Target, an Hpt domain protein from Geotalea uraniireducens: MTDCCPSTILDQAALDNIRSLNNDAEPDVLGKVVCIYLRNSPQLLRSLSEAVAKCDAPVIEQAAHSLKSSSAMLGAMKLANLLTELEEVGHNHSDVNSCELVSAIEAEFIQVCKALKAELQAACSDVE

Starting binder, a nanobody: EVQLVESGGGLVQAGGSLRLSCVASGISIGNNALAWYRQPPGNERDWVATIFQGLLLYADSVKGRFTVSRDNAKNTLYLQMNSLEPEDTATYYCWDYNNRIWGQGTLVTVSS

Structure prediction before any mutation:
Amino acid sequence: MTDCCPSTILDQAALDNIRSLNNDAEPDVLGKVVCIYLRNSPQLLRSLSEAVAKCDAPVIEQAAHSLKSSSAMLGAMKLANLLTELEEVGHNHSDVNSCELVSAIEAEFIQVCKALKAELQAACSDVE
Amino acid sequence: EVQLVESGGGLVQAGGSLRLSCVASGISIGNNALAWYRQPPGNERDWVATIFQGLLLYADSVKGRFTVSRDNAKNTLYLQMNSLEPEDTATYYCWDYNNRIWGQGTLVTVSS
Repeated sequence: MTDCCPSTILDQAALDNIRSLNNDAEPDVLGKVVCIYLRNSPQLLRSLSEAVAKCDAPVIEQAAHSLKSSSAMLGAMKLANLLTELEEVGHNHSDVNSCELVSAIEAEFIQVCKALKAELQAACSDVE
Repeated sequence: EVQLVESGGGLVQAGGSLRLSCVASGISIGNNALAWYRQPPGNERDWVATIFQGLLLYADSVKGRFTVSRDNAKNTLYLQMNSLEPEDTATYYCWDYNNRIWGQGTLVTVSS
């Protein structure tokens, strides 16, 4: 028996809201939004990881907040929740295990990127 | 607390122009995906325009007449509405996809 309601990596309601913007001039709005996320978010994650290594609390807070907001927009809610925790570490200068949080965030980010890339391929082909 | 507040609505004659503003507080709108929707009297809310970084999207009914833009320094989303028609009469709302919050709305009335 798996989890009662296995969490999806991406909340499809968030993705469907973006899909509803498709029009004749822009038939694949979600694909464009995903491409922007995939281009920009690895840099934010690197900045976050470096800031944790340096114990740079203001940068931790800023980078975590930015990545959280973009991830929530695309429905990556587990990632957004982890980033909320790390944002709070930066804000409060707490003694929470920042390295464990960063590791969990990195692992979830890989899954989010995989799921987002599959959305692009689903828009362009029926490859599984 | 995150809030979006629209302003700039009013009464205008057909062919005229208005500029709507949506001021955000409690968040930075910089990289957020933001939209304008409108609700004509007695009807459901319809999508008007969306801005996400460099991506600008418009409903077919407003393309060429409306321009969405933002000013990050003022934390404000704009909708420039030109060549207004009576069919544009509606309450206009801003929407933040990232925070999933609506503004309160601003009424635009276009008289013939």

The target site is mostly helical. It includes hydrophobic residues such as Val33, Ile36 and Met73, and a polar stretch with His65, Lys68 and Ser69. Residues are numbered sequentially along each chain, not by an antibody scheme, and CDR1 to CDR3 are the nanobody's binding loops. All structures and binding changes here are computed, not measured. The starting design has no reliable modelled pose.

## Step 1: F52H

What does F52H in CDR2 do?

Prediction: It is expected to reduce affinity. Histidine is smaller and more polar than phenylalanine, but neither version docks reliably, so contacts cannot explain the loss.

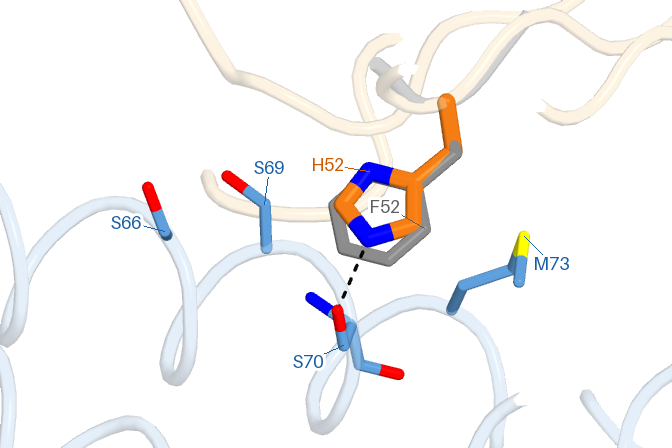
F52H near target Ser69, Ser70 and Met73, with the old binder overlaid on the new pose (old side chain gray, new orange, target blue). In every panel, a dashed line is a polar contact in that particular model; the discussion ignores those that don't recur across predictions.

## Step 2: L55F, L57G

How does the starting design respond to L55F and L57G in CDR2?

Prediction: The modelled interaction gets weaker. One leucine becomes aromatic and the other loses its side chain, but the pose remains uncertain and neither change can be singled out.

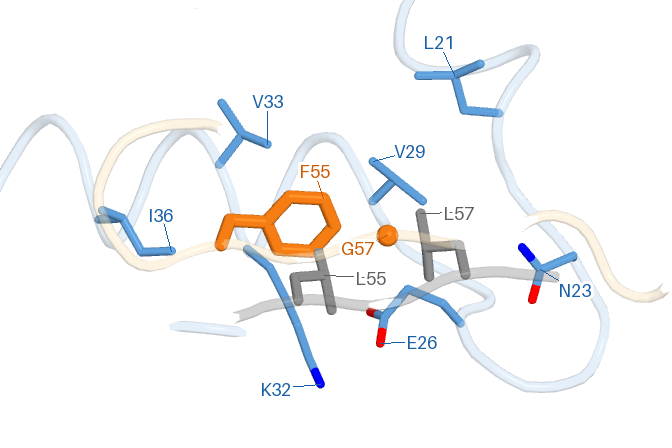
L55F and L57G near target Leu21, Val29, Val33 and Ile36.

## Step 3: N98A, N99D

What follows from N98A and N99D in CDR3?

Prediction: The pair is expected to enhance affinity greatly, giving the best design so far. A well-defined pose appears. Binder Ala98 rests against target His65, Lys68 and Ser69, while Asp99 forms a salt bridge with target Lys68, despite lying near the like-charged Glu87. A compact side chain and a complementary charge may both contribute. Both changes are carried forward.

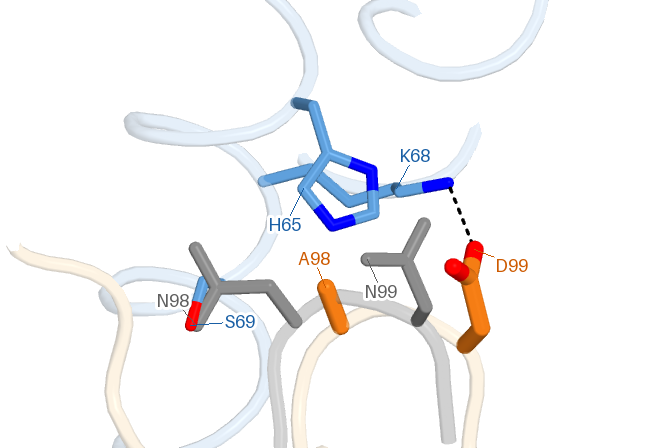
N98A and N99D near target His65, Lys68 and Ser69, with the old binder overlaid on the new pose.

## Step 4: F52P, R100E

What happens with F52P in CDR2 and R100E in CDR3?

Prediction: The modelled interaction gets much weaker, and the pose becomes unreliable. Binder Phe52 had covered target Val33, Ile36, Tyr37, Ser70 and Met73, and Arg100 had leaned on target Met77. Proline removes the aromatic ring and constrains the backbone, while glutamate reverses a charge. Either could be responsible.

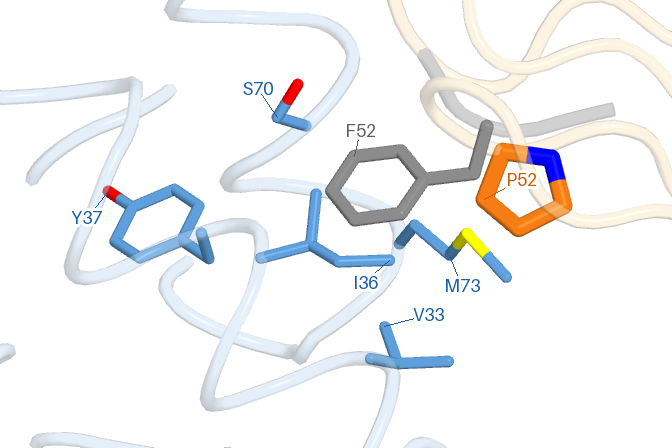
F52P near target Val33, Ile36, Tyr37 and Met73.

## Step 5: N31F, A98G, D99A

What is the effect of N31F in CDR1 with A98G and D99A in CDR3?

Prediction: The combination is predicted to be neutral and is not kept. Binder Phe31 reaches target Leu44, where asparagine had no steady partner. Gly98 and Ala99 only graze the target's His65 region, and the salt bridge disappears. New hydrophobic contact may offset those losses.

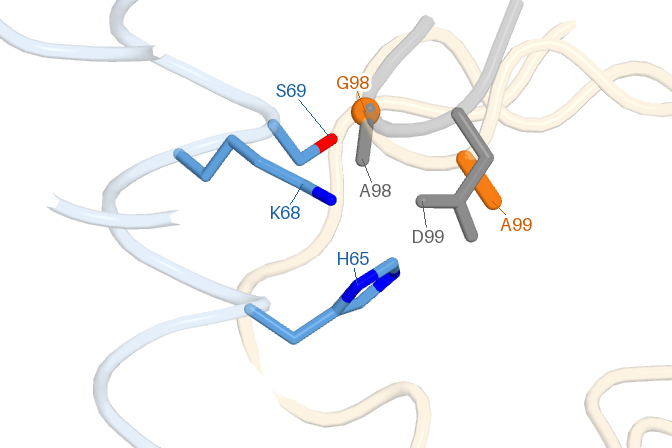
A98G and D99A near target His65, Lys68 and Ser69.

## Step 6: Y97N

How does Y97N in CDR3 fare?

Prediction: It is predicted to be strongly deleterious. Both residues touch target Met73, although binder Ala33 loses its contact there. A small polar amide is probably a poor substitute for a broad ring against methionine.

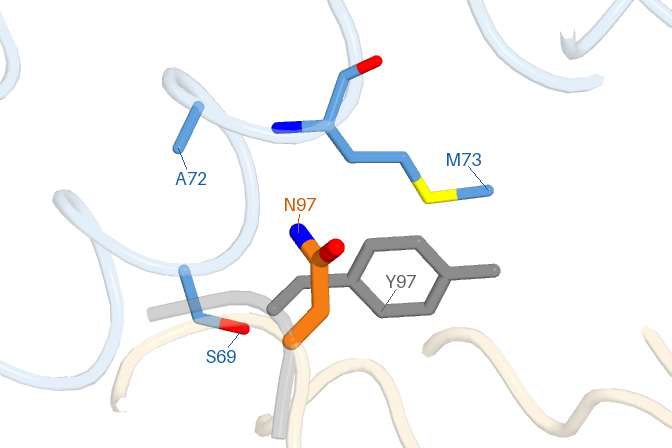
Y97N near target Ser69, Ala72 and Met73.

## Step 7: I29V, Y97V

What about I29V in CDR1 with Y97V in CDR3?

Prediction: They are expected to hurt considerably. Binder position 29 has no steady target contact either way, and Val97 still meets target Met73. Together with step 6, this suggests that position 97 needs a ring's size or shape as well as hydrophobicity, though I29V may contribute.

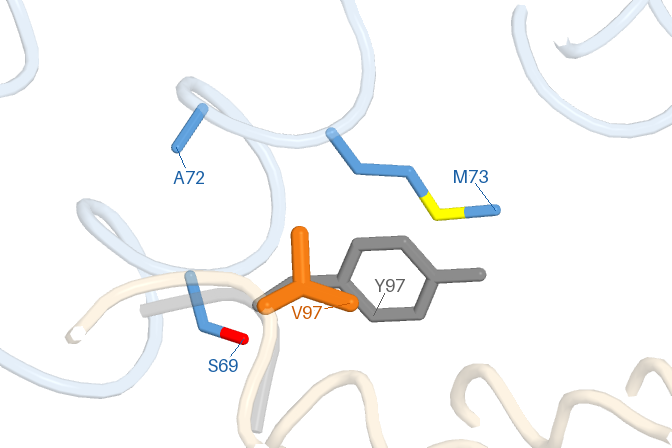
Y97V near target Ser69, Ala72 and Met73.

## Step 8: T50L

Does T50L in CDR2 alter the interaction?

Prediction: Modelled affinity stays about the same, and the change is dropped. Binder Thr50 only brushes target Met73, and leucine finds no steady partner, so its extra hydrophobic surface seems to go unused.

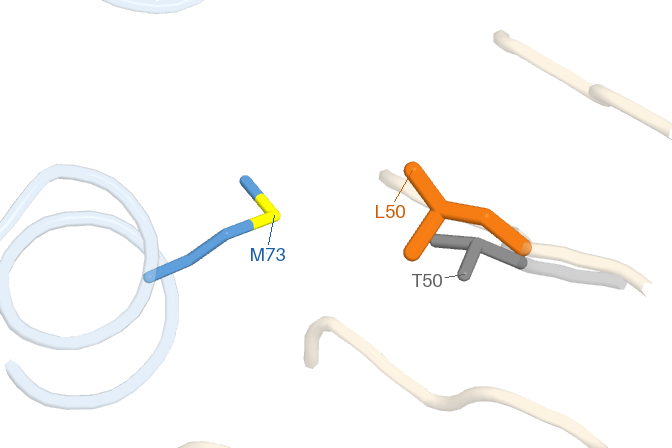
T50L near target Met73.

## Step 9: Q53G, A98T

What do Q53G in CDR2 and A98T in CDR3 do?

Prediction: They are expected to reduce affinity. Binder Gly53 gives up glutamine's hydrogen bond to target Asn40 and most of its contact with Ile36. Thr98 hydrogen-bonds to target Ser69 but no longer sits against His65 and Lys68. Lost packing at either position could outweigh the new bond.

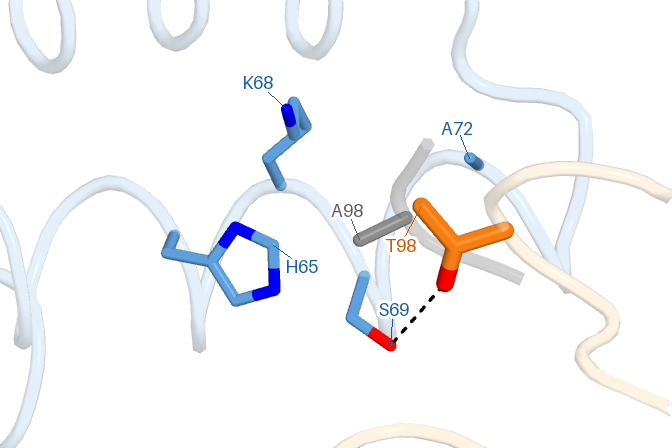
A98T near target His65, Lys68, Ser69 and Ala72.

## Step 10: S28G, A33V, L55G

How do S28G and A33V in CDR1 combine with L55G in CDR2?

Prediction: The set is predicted to be neutral and is not kept. Binder position 28 still skims target Gln62. Binder Val33 retains the backbone hydrogen bond to target Ser69, while its packing moves from Met73 to Ser69 and Ser70. Gly55 loses most of leucine's contact with target Lys32, Val33 and Ile36, but binder Leu57 now reaches that lysine, perhaps compensating.

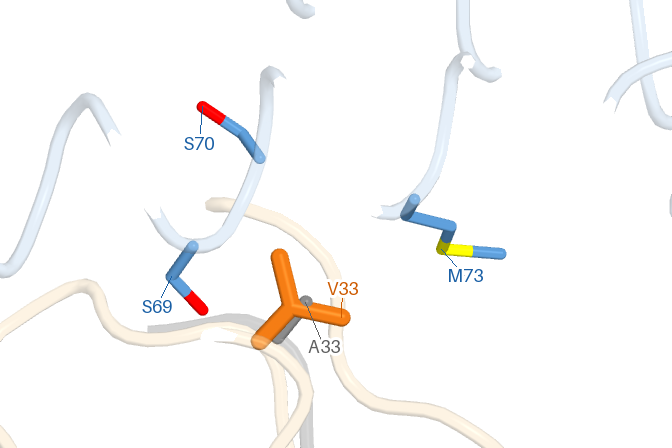
A33V near target Ser69, Ser70 and Met73.

## Step 11: G26F

What comes of G26F in CDR1?

Prediction: Little change in affinity is expected, and glycine stays. Glycine has no steady target contact, and the new ring merely grazes target Glu61, a poor partner for a hydrophobic group.

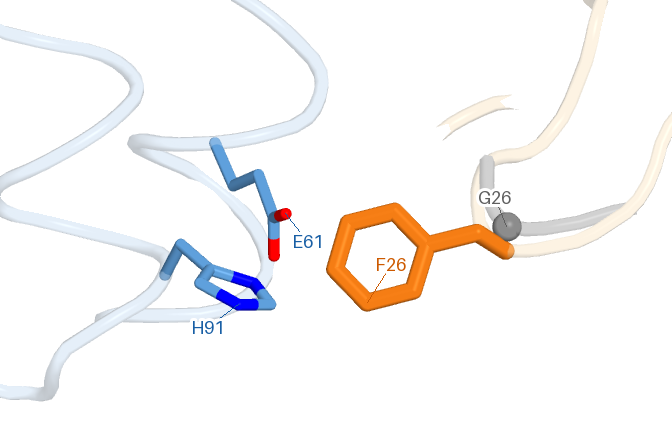
G26F near target Glu61 and His91.

## Step 12: G26A

And G26A at the same position?

Prediction: It is predicted to be neutral and is also set aside. Neither glycine nor alanine steadily contacts the target, suggesting that binder position 26 is peripheral.

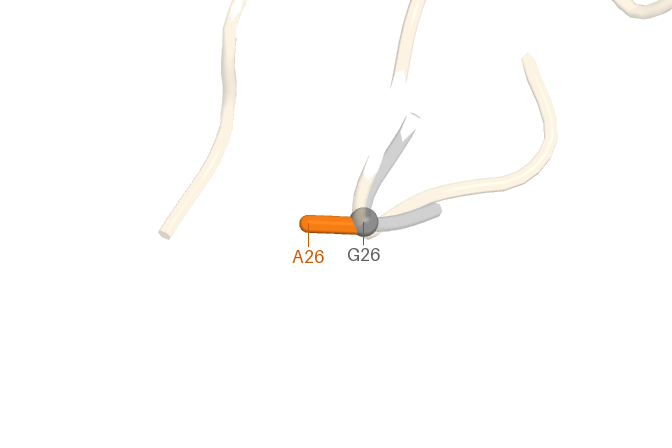
G26A, with no target residue close enough to draw.

## Step 13: S28T

What is the effect of S28T in CDR1?

Prediction: The modelled interaction is essentially unchanged, so serine remains. Both side chains carry a hydroxyl and make only slight contact with target Gln62. Binder Ala33 loses contact with target Met73 at no apparent cost.

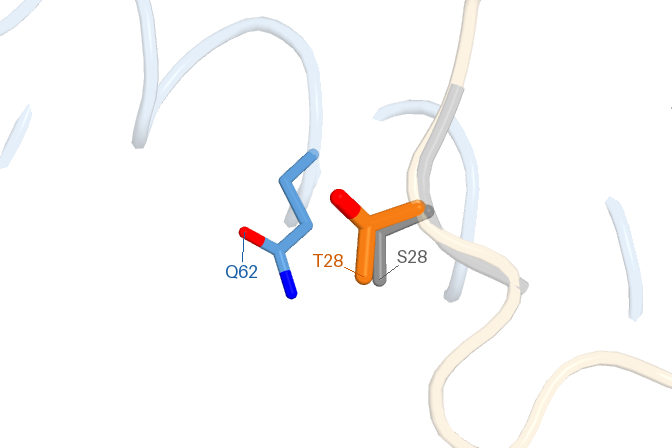
S28T near target Gln62.

## Step 14: N32D

How does N32D in CDR1 fare?

Prediction: It is expected to help and is carried into the best design so far. Binder Asp32 keeps asparagine's hydrogen bond to target His65 and its contact with Ser69. It loses the bond to Ser66 but adds packing against His65. A carboxylate may be the better partner for histidine, particularly if the ring is protonated.

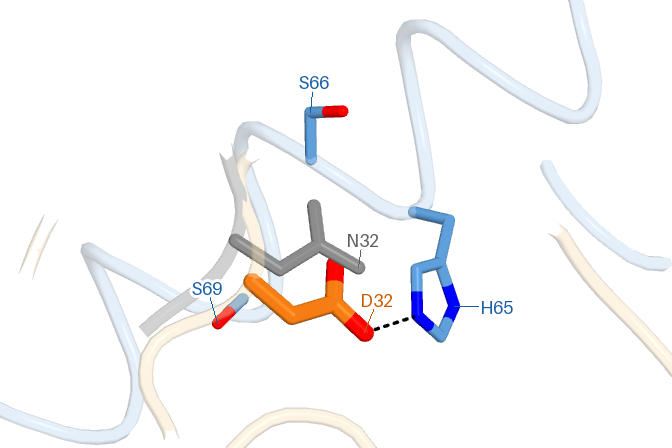
N32D near target His65, Ser66 and Ser69.

## Step 15: A98S, R100Y

What happens with A98S and R100Y in CDR3?

Prediction: The pair is predicted to be deleterious. Binder Ser98 adds a hydrogen bond to target His65 and contact with Lys68, alongside alanine's contact with Ser69. Tyr100, however, has much less contact with target Met77 than arginine did. That loss, or the cost of burying a hydroxyl at position 98, may explain the result.

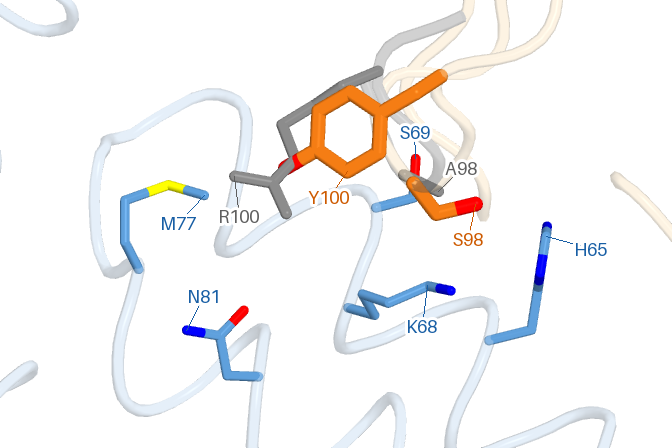
A98S and R100Y near target His65, Lys68, Ser69 and Met77.

## Step 16: G26E, F52A, Y97Q

What follows from G26E, F52A and Y97Q, one in each CDR?

Prediction: The modelled interaction gets far weaker, with no dependable pose. The binder loses both the Phe52 ring over target Val33, Ile36, Ser70 and Met73 and the Tyr97 ring against Met73. This is the likeliest cause, although Glu26 could also be repelled by target Glu61.

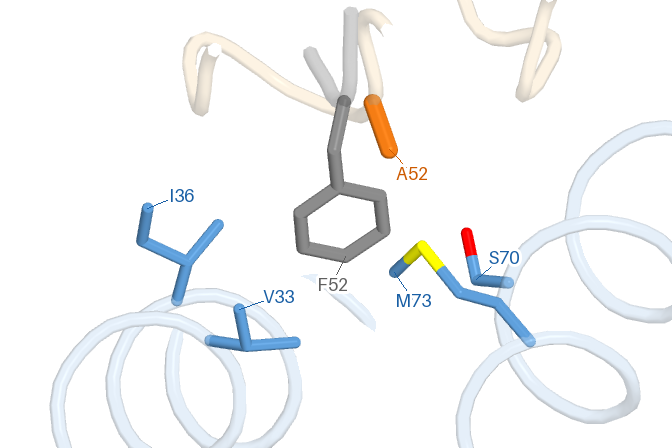
F52A near target Val33, Ile36, Ser70 and Met73.

## Step 17: F52Y, Q53D, Y97F

What do F52Y and Q53D in CDR2 do together with Y97F in CDR3?

Prediction: They are expected to enhance affinity greatly, and all are kept. Binder Tyr52 preserves phenylalanine's contacts, and Asp53 stays against target Ile36 without glutamine's bond to Asn40. Phe97 touches target Ser69 as well as Met73. Elsewhere, binder Val2, Ile27 and Leu55 gain contact with target His65, Gln62 and Val33, respectively, while the Asp99 salt bridge is lost. Retaining both rings with a better overall fit may explain the gain, but no single change can be credited.

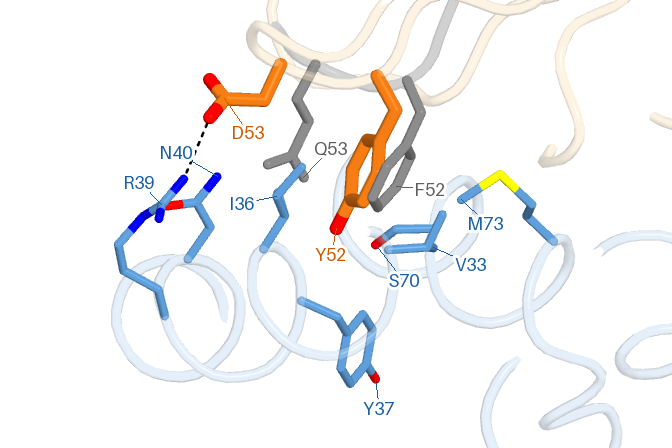
F52Y and Q53D near target Val33, Ile36, Asn40 and Met73.

## The design and its target

The best design overall carries N32D, F52Y, Q53D, Y97F, N98A and N99D. It has a confidently modelled interface and is predicted to bind far better than the start.

Final sequence: EVQLVESGGGLVQAGGSLRLSCVASGISIGNDALAWYRQPPGNERDWVATIYDGLLLYADSVKGRFTVSRDNAKNTLYLQMNSLEPEDTATYYCWDFADRIWGQGTLVTVSS

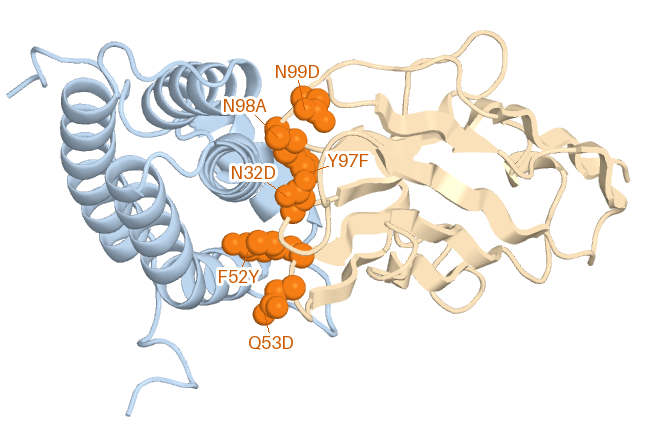
The final complex, with the target pale blue, the binder pale orange and the changed side chains as orange spheres.

The predictions favor aromatic rings at binder positions 52 and 97, both against target Met73, with 52 also covering Val33 and Ile36. Binder Trp47, Leu55 and Leu57 extend this hydrophobic contact toward target Leu21 and Val29.

Along the target's polar stretch, they favor aspartate at binder position 32, hydrogen-bonded to His65, and a compact alanine at 98. Binder Asp96 and the backbones of Ala33 and Ala98 supply further hydrogen bonds to His65, Lys68 and Ser69. The salt bridge from binder position 99 appears dispensable, and changes at 26, 28 and 50 offer little.

The predictions argue chiefly against non-aromatic residues at binder positions 52 and 97. More tentatively, since these changes never came alone, they discourage a hydroxyl at 98 and replacing Arg100.